Designing a nanobody against a helix-turn-helix transcriptional regulator

A binder at this site has to cover greasy side chains that lie right beside acidic ones. Burying a hydrocarbon surface is generally favorable, but burying a carboxylate costs energy unless something replaces the water around it. The target posing this problem is a helix-turn-helix transcriptional regulator from Bacillota, and the binder is a nanobody. All structures and binding effects here are inferred by computation, and none is measured.

Target sequence: MLHSCFPERLKSLRQEKNMLQQDLAEHLKVSKSTISGWEVGRNQPNYDTLIELSIFFGVSVDYLIGRRNY

Starting nanobody sequence: EVQLVESGGGLVQAGGSLRLSCAASGRTSSLIAMGWFRQAPGKERTFVARISLSLGITYYADSVKGRFTISRDNAKNTVYLQMNSLKPEDTAIYYCAAIDLLNPRIEYDYWGQGTQVTVSS

This is the structural model for those sequences.
Amino acid sequence: MLHSCFPERLKSLRQEKNMLQQDLAEHLKVSKSTISGWEVGRNQPNYDTLIELSIFFGVSVDYLIGRRNY
Amino acid sequence: EVQLVESGGGLVQAGGSLRLSCAASGRTSSLIAMGWFRQAPGKERTFVARISLSLGITYYADSVKGRFTISRDNAKNTVYLQMNSLKPEDTAIYYCAAIDLLNPRIEYDYWGQGTQVTVSS
């Protein structure tokens, strides 16, 4: 893919739940700067965190990384 | 296939405590979360608590926060629900459920048969 869909999809999912980056950071027990870095594409979550995001938002890992639209 | 078996239900007086267990067996390696739902007589099944099997992050329904604690023992493929300060409105059949990573819709694919919890006043 030309670029990862993850930053955009994460930001959209967070905003759909009316969550601040800090709110998501508290849920995942990471820093706000970690969430910010993911949403701008500076870095990426590890596999366990990706699975946690999948559970939290109710979407597939494939959706998060751009392989599926659901 | 995954089988979930609940245990630990029973009759308890209001203010009391009870600990439920859910043992998972079968092809459990792709499970990513386990949790508890409950169904009171004449009501729809509702969410109680979940623990992720990846990071151990817990999530609770508002009605049970501060009273119930979900935990896990990955060595035994077992999750527990410690229920403290029980109220008559906690009376329900409690179901264990699990999420399989291989299901692309990320929903509870497996369900136990349920265990009755009755809280008398």

Residues are numbered sequentially along each chain, with no antibody numbering scheme. In the starting model, the binder's I32 in CDR1 lies against target I51 and I55, while binder A33 and R50 also meet target I55. In CDR2, binder S52 and S54 hydrogen bond to target E52, with binder L55 and I57 in contact nearby. From CDR3, binder I106 covers target G58, V59 and S60. Every change below is in the binder and is made to the best design so far.

Design 1. When I106Y is introduced into the starting design, predicted binding declines. The CDR3 isoleucine rests against target G58, V59 and S60, whereas the tyrosine version cannot be placed reliably on the target. A large, rigid ring may be hard to accommodate so close to the target's backbone. I106 stays.

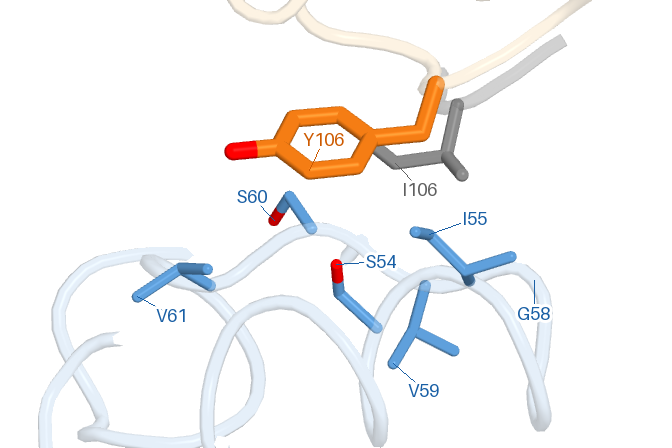
I106Y near target G58, V59 and S60, with the old side chain in gray, the new one in orange and target residues in blue. Throughout, dashed lines are the polar contacts of just the one model drawn; a bond that most other predictions lack is treated as absent in the text.

Design 2. The predicted consequence of S52G with L55K is weakened binding. In CDR2, binder S52 hydrogen bonds to target E52, and binder L55 lies against target D48 and E52. Glycine removes the hydroxyl, and lysine brings a positive charge that might seem to suit the acids. No dependable binding arrangement emerges, however, and the two effects cannot be separated. Neither change is kept.

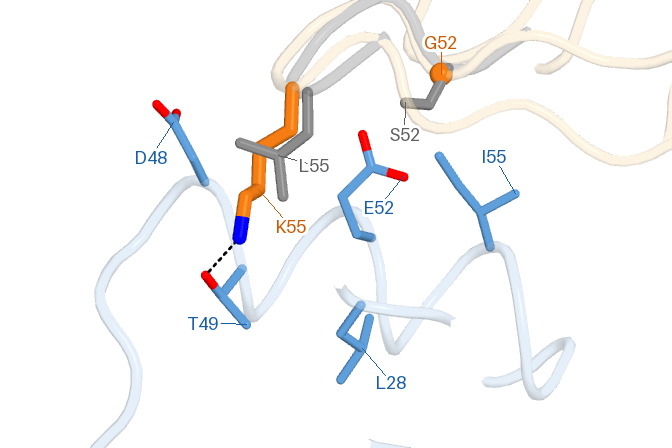
S52G and L55K near target D48, T49 and E52.

Design 3. With L55F alone, the binder's hold on the target is expected to loosen. Phenylalanine preserves the hydrophobic character of the leucine that touches target D48 and E52, yet the model no longer settles on a position for the binder. Being nonpolar is apparently not enough here, and shape may matter too. Leucine remains.

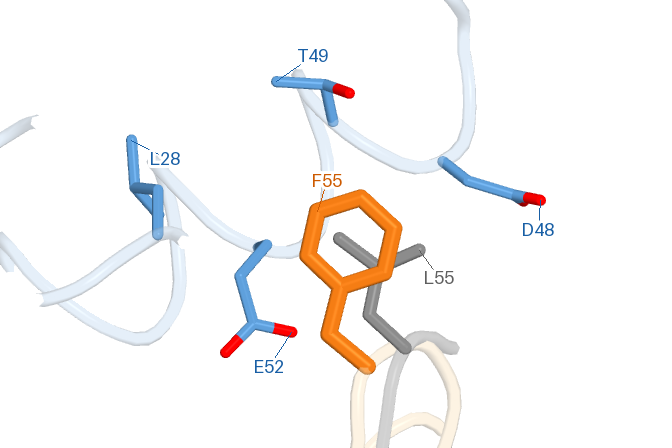
L55F beside target D48, T49 and E52.

Design 4. Relative to the best design so far, I57K with P104L is predicted to bind worse. Binder I57, in CDR2, contacts target H27, L28 and E52, while binder P104, in CDR3, only grazes target S60, R68 and Y70. The variant's placement is uncertain. Charging a nonpolar contact could be responsible, as could freeing a loop that proline restrains. Both changes are dropped.

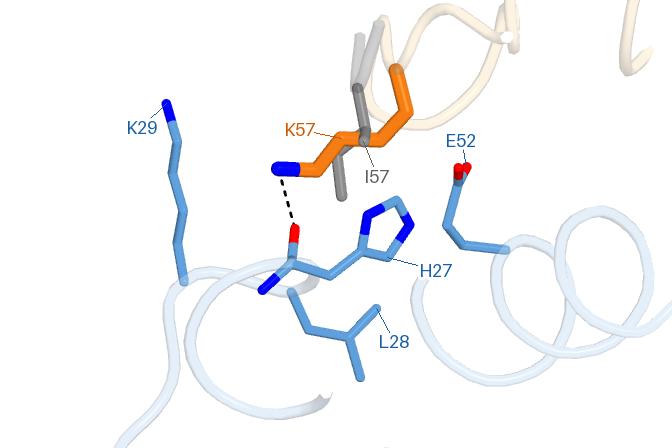
I57K near target H27, L28, K29 and E52.

Design 5. Variant I57S shows a computed loss in affinity. Serine is much smaller and more polar than isoleucine, and the model offers no trustworthy replacement for the contacts with target H27, L28 and E52. Because this change comes alone, it suggests that the hydrocarbon at binder position 57 does useful work. It is not kept.

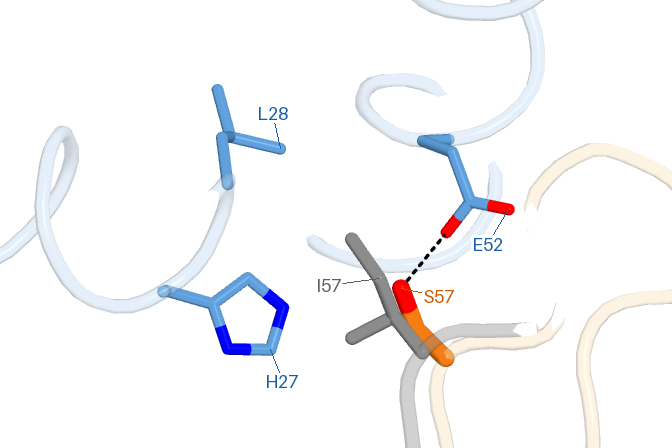
I57S beside target H27, L28 and E52.

Design 6. Variant I57T is modelled as a compromised binder. Threonine shares isoleucine's branch at the beta carbon but is shorter and carries a hydroxyl, and again no clear docking results. Branching alone does not seem to substitute for nonpolar reach toward target H27 and L28. I57 is retained.

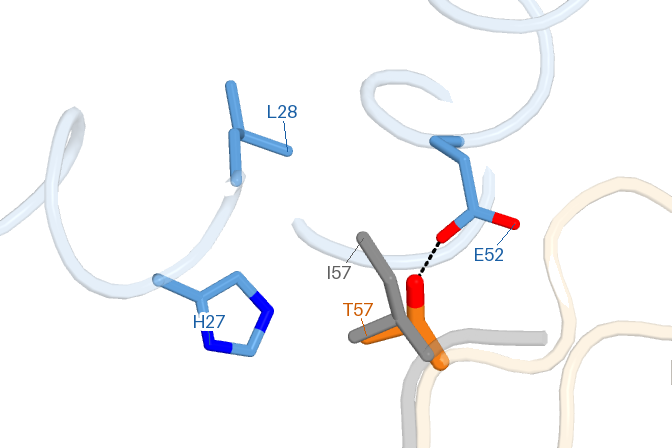
I57T beside target H27, L28 and E52.

Design 7. When L55H and P104Y are introduced together, predicted binding declines sharply. Rings replace both the leucine against target D48 and E52 and the proline at the edge of the CDR3 contact. With no reliable model of the complex, the loss cannot be assigned to either, and both are discarded.

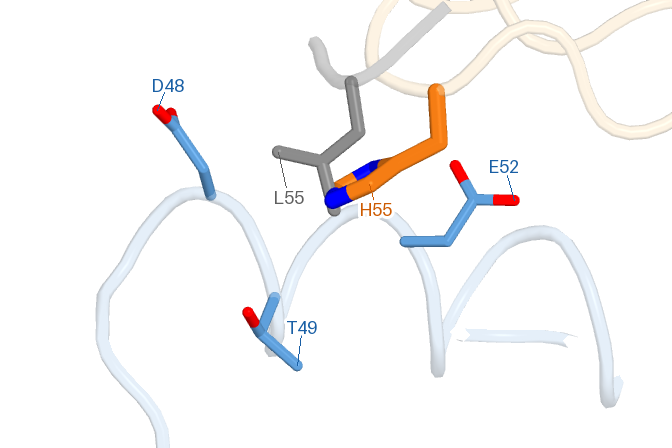
L55H near target D48, T49 and E52.

Design 8. The computed consequence of L55N is greatly weakened binding. Asparagine is close to leucine in size and could in principle donate a hydrogen bond to target D48 or E52, but the binder finds no convincing seat. Taken with L55F, this suggests that the position prefers an aliphatic side chain despite its acidic neighbors. L55 stays.

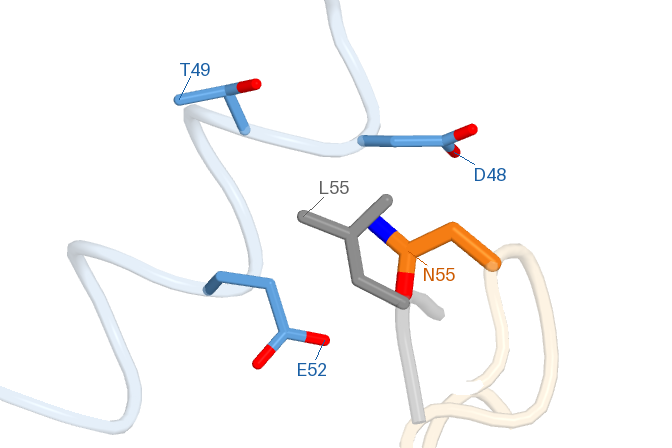
L55N beside target D48, T49 and E52.

Design 9. With S52N and I106M present, the binder's hold is expected to tighten. Binder N52 keeps the hydrogen bond that serine makes to target E52. Binder M106 shifts from isoleucine's partners, target G58, V59 and S60, to target S54 and I55 on the helix. Elsewhere, binder R50 gains a salt bridge to target E52, while binder S54 loses its hydrogen bond to that glutamate and binder L55 loses contact with it. Flexible methionine may adapt where tyrosine cannot, but neither change can be credited alone. Both are carried forward in the new best design so far.

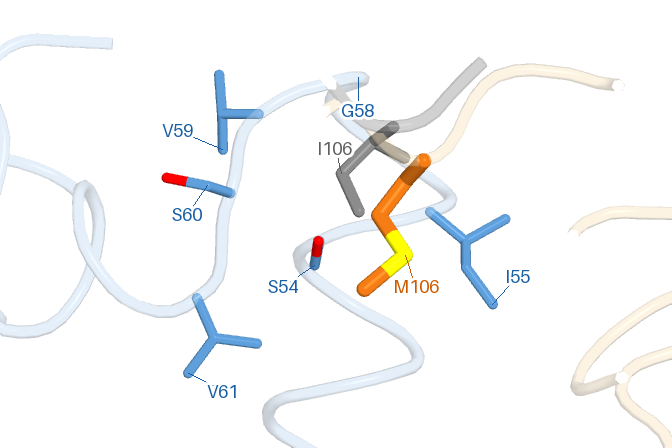
I106M near target S54, I55, G58, V59 and S60.

Design 10. Relative to this updated design, L55F is predicted to bind far worse. Binder L55 now touches only target D48, so it might look easier to replace. The phenylalanine version nevertheless lacks a credible bound position once more, which suggests that the ring fits poorly in either setting. Leucine is kept.

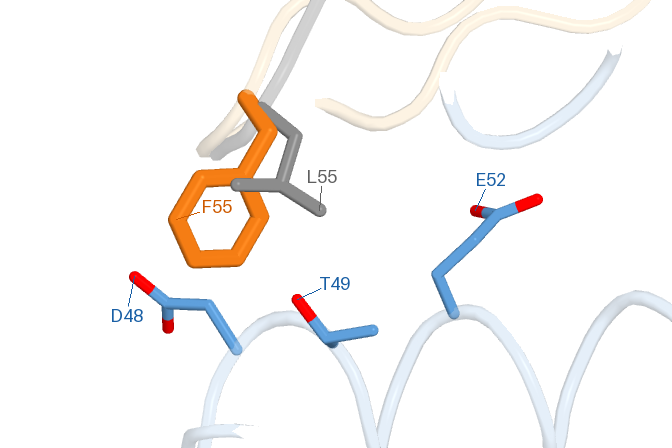
L55F laid onto the earlier design's pose, near target D48, T49 and E52.

Design 11. Variant I32V shows a computed gain in affinity. In CDR1, valine touches target I51 and I55 just as isoleucine does, so the contacts do not explain the gain. One possibility is that removing a single carbon eases a tight fit while preserving a branched, nonpolar surface. V32 joins the best design so far.

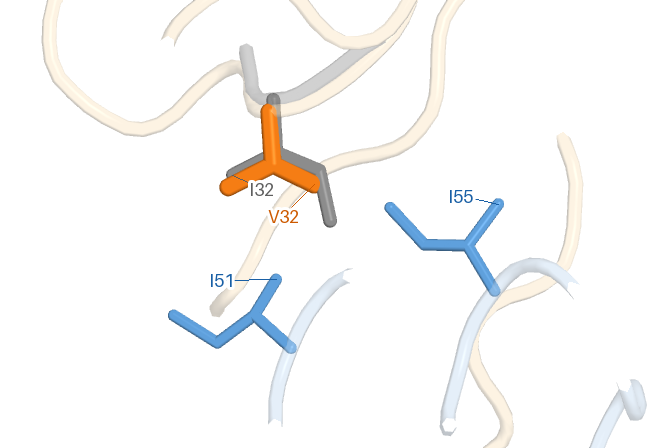
I32V against target I51 and I55.

Design 12. Variant I99T is modelled as a severely compromised binder. The CDR3 isoleucine presses against target I55, whereas threonine makes no lasting contact with the target. A shorter, more polar side chain probably leaves this hydrophobic spot poorly covered. I99 stays.

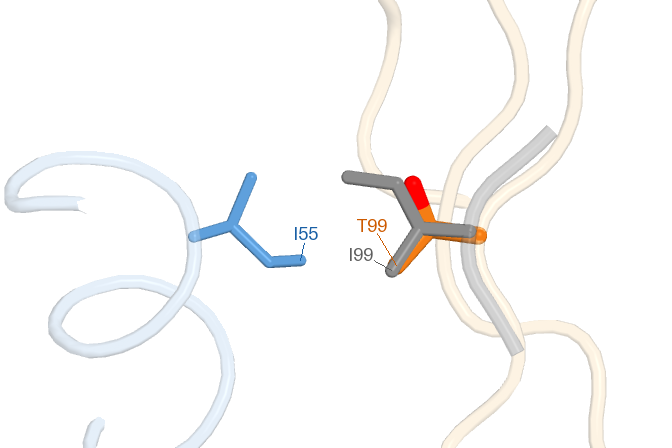
I99T near target I55.

Design 13. When V32L and P104A are introduced, predicted binding falls steeply. Binder V32 sits against target I51 and I55, binder P104 now just brushes target S60 and V61, and the variant cannot be positioned with confidence. Leucine may crowd the helix, or alanine may loosen CDR3, and this pair cannot tell us which. Neither is kept.

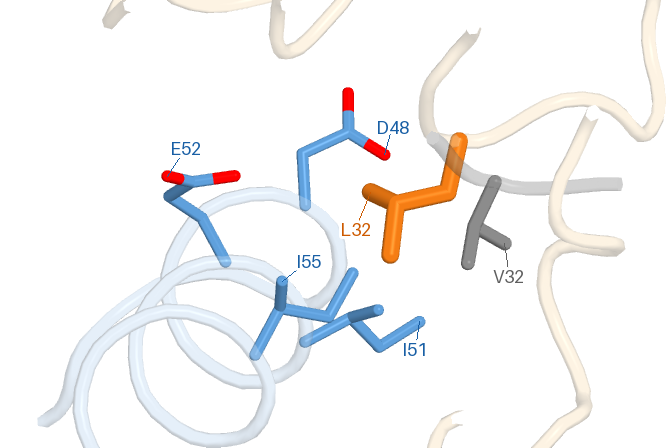
V32L near target D48, I51, E52 and I55.

Design 14. The predicted consequence of L101G is roughly preserved binding. The CDR3 leucine touches target I51, and glycine, with no side chain, makes no persistent contact. That contact therefore seems to contribute little, unless added backbone freedom offsets its loss. With no clear gain, L101 remains.

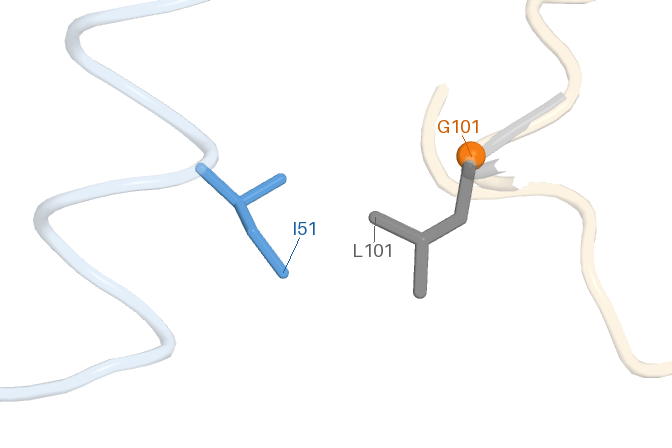
L101G near target I51.

Design 15. With V32F present, the binder's hold is expected to loosen greatly. Valine's contacts with target I51 and I55 give way to a complex with no well-defined arrangement. Valine outperforms both isoleucine and phenylalanine, so limited room is a reasonable inference, and it also fits the design containing V32L. V32 is retained.

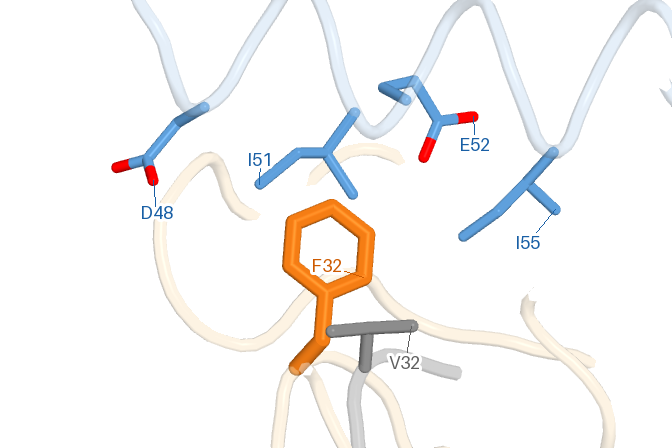
V32F near target D48, I51, E52 and I55.

Design 16. Relative to the best design so far, R50Y is predicted to bind far better. The CDR2 arginine forms a salt bridge with target E52 and touches target I55. Tyrosine instead hydrogen bonds to target H27 and E52, and lies against target E52, I55 and F56. Binder A33 also regains contact with target I55, while binder S54 loses a hydrogen bond it has been making to target D48. Tyrosine plausibly suits this mixed surface because its ring covers nonpolar atoms while its hydroxyl satisfies polar ones, without the cost of burying arginine's charge. Y50 is carried forward.

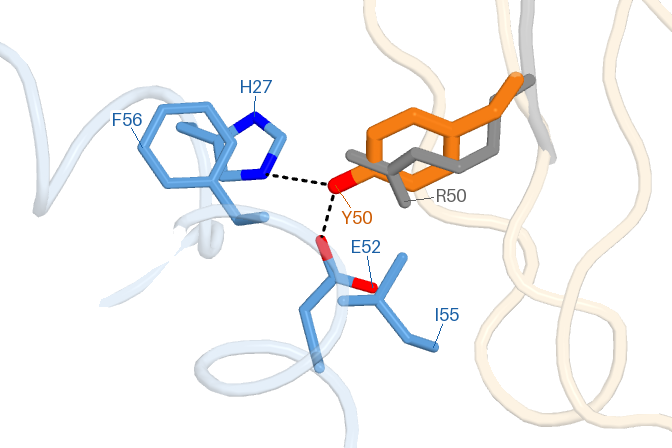
R50Y among target H27, E52, I55 and F56.

Design 17. The variant combining S54P and L55F shows a large computed loss in affinity. Binder S54 now only skims target D48, binder L55 rests against it, and the altered binder has no dependable placement. Proline could distort CDR2, but L55F is already unfavorable by itself in earlier designs, so the proline's share is unknown. Both are dropped.

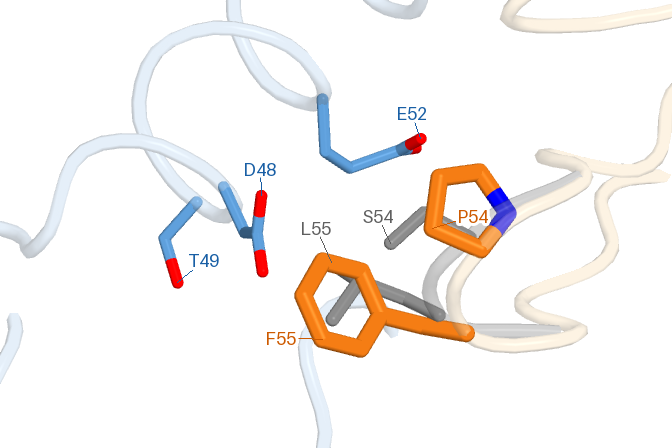
S54P and L55F laid onto the earlier design's pose, near target D48, T49 and E52.

Design 18. The variant combining A33W and I57S is modelled as a much poorer binder. Binder A33, in CDR1, meets target I55 with just a methyl group, and binder I57 spans target H27, L28 and E52. No convincing complex emerges. Tryptophan may be too bulky, but I57S carries its own predicted penalty, so crowding remains a guess. Neither change is kept.

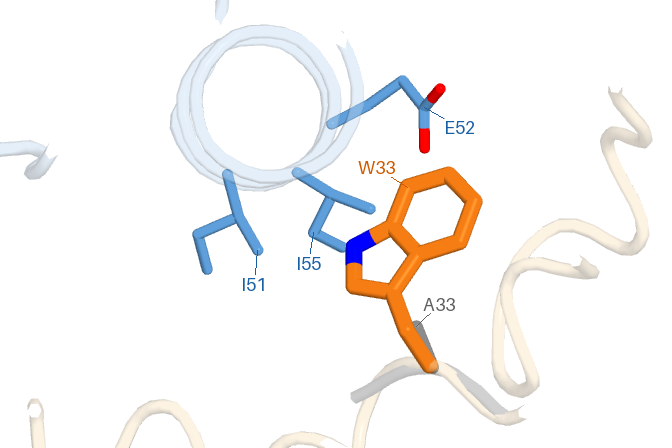
A33W laid onto the earlier design's pose, near target I51, E52 and I55.

Design 19. When I57N is introduced, predicted binding declines. Asparagine hydrogen bonds to the backbone of target H27 and still touches target E52, but isoleucine's close packing against target H27 and L28 is lost. The new bond apparently does not repay that loss, in keeping with the serine and threonine results. I57 stays.

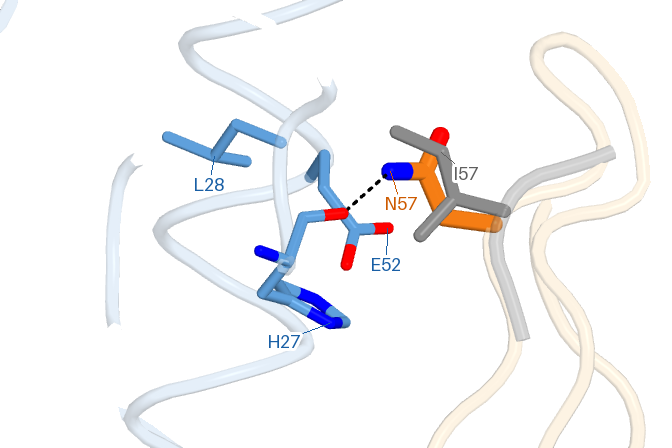
I57N beside target H27, L28 and E52.

The best design overall is design 16, which carries I32V, R50Y, S52N and I106M. It is predicted to bind far better than the starting nanobody, and its interface is modelled with confidence.

Final nanobody sequence: EVQLVESGGGLVQAGGSLRLSCAASGRTSSLVAMGWFRQAPGKERTFVAYINLSLGITYYADSVKGRFTISRDNAKNTVYLQMNSLKPEDTAIYYCAAIDLLNPRMEYDYWGQGTQVTVSS

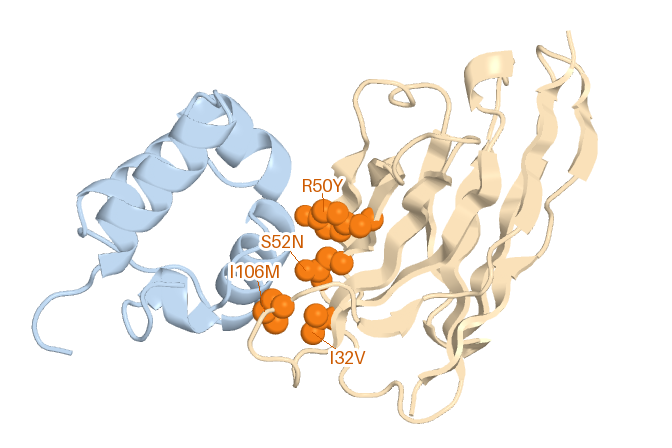
The whole final complex, with the target in pale blue, the binder in pale orange and side chains that differ from the start as orange spheres.

For this target, the predictions favor closely fitted nonpolar cover around its I55. The binder supplies this with a compact valine at 32, an alanine at 33 and an isoleucine at 99. Where that patch meets target H27, E52 and F56, they favor tyrosine at binder position 50, even at the price of a salt bridge. Binder Y59 also contacts target H27 and F56, though its contribution is untested.

Around this center, the predictions favor leucine at binder position 55 against target D48, and isoleucine at 57 against target H27 and L28. They also favor the pairing of binder N52, a hydrogen bond donor to target E52, with the flexible M106, which finally rests against target S54 and S60. The side chain of binder L101 appears dispensable.

The changes to avoid, on these predictions, are aromatic rings at binder positions 32, 55 and 106, and polar replacements at 55, 57 and 99. Even beside the target's acids, the models favor adding a hydrogen bond where nonpolar contact is preserved along with it.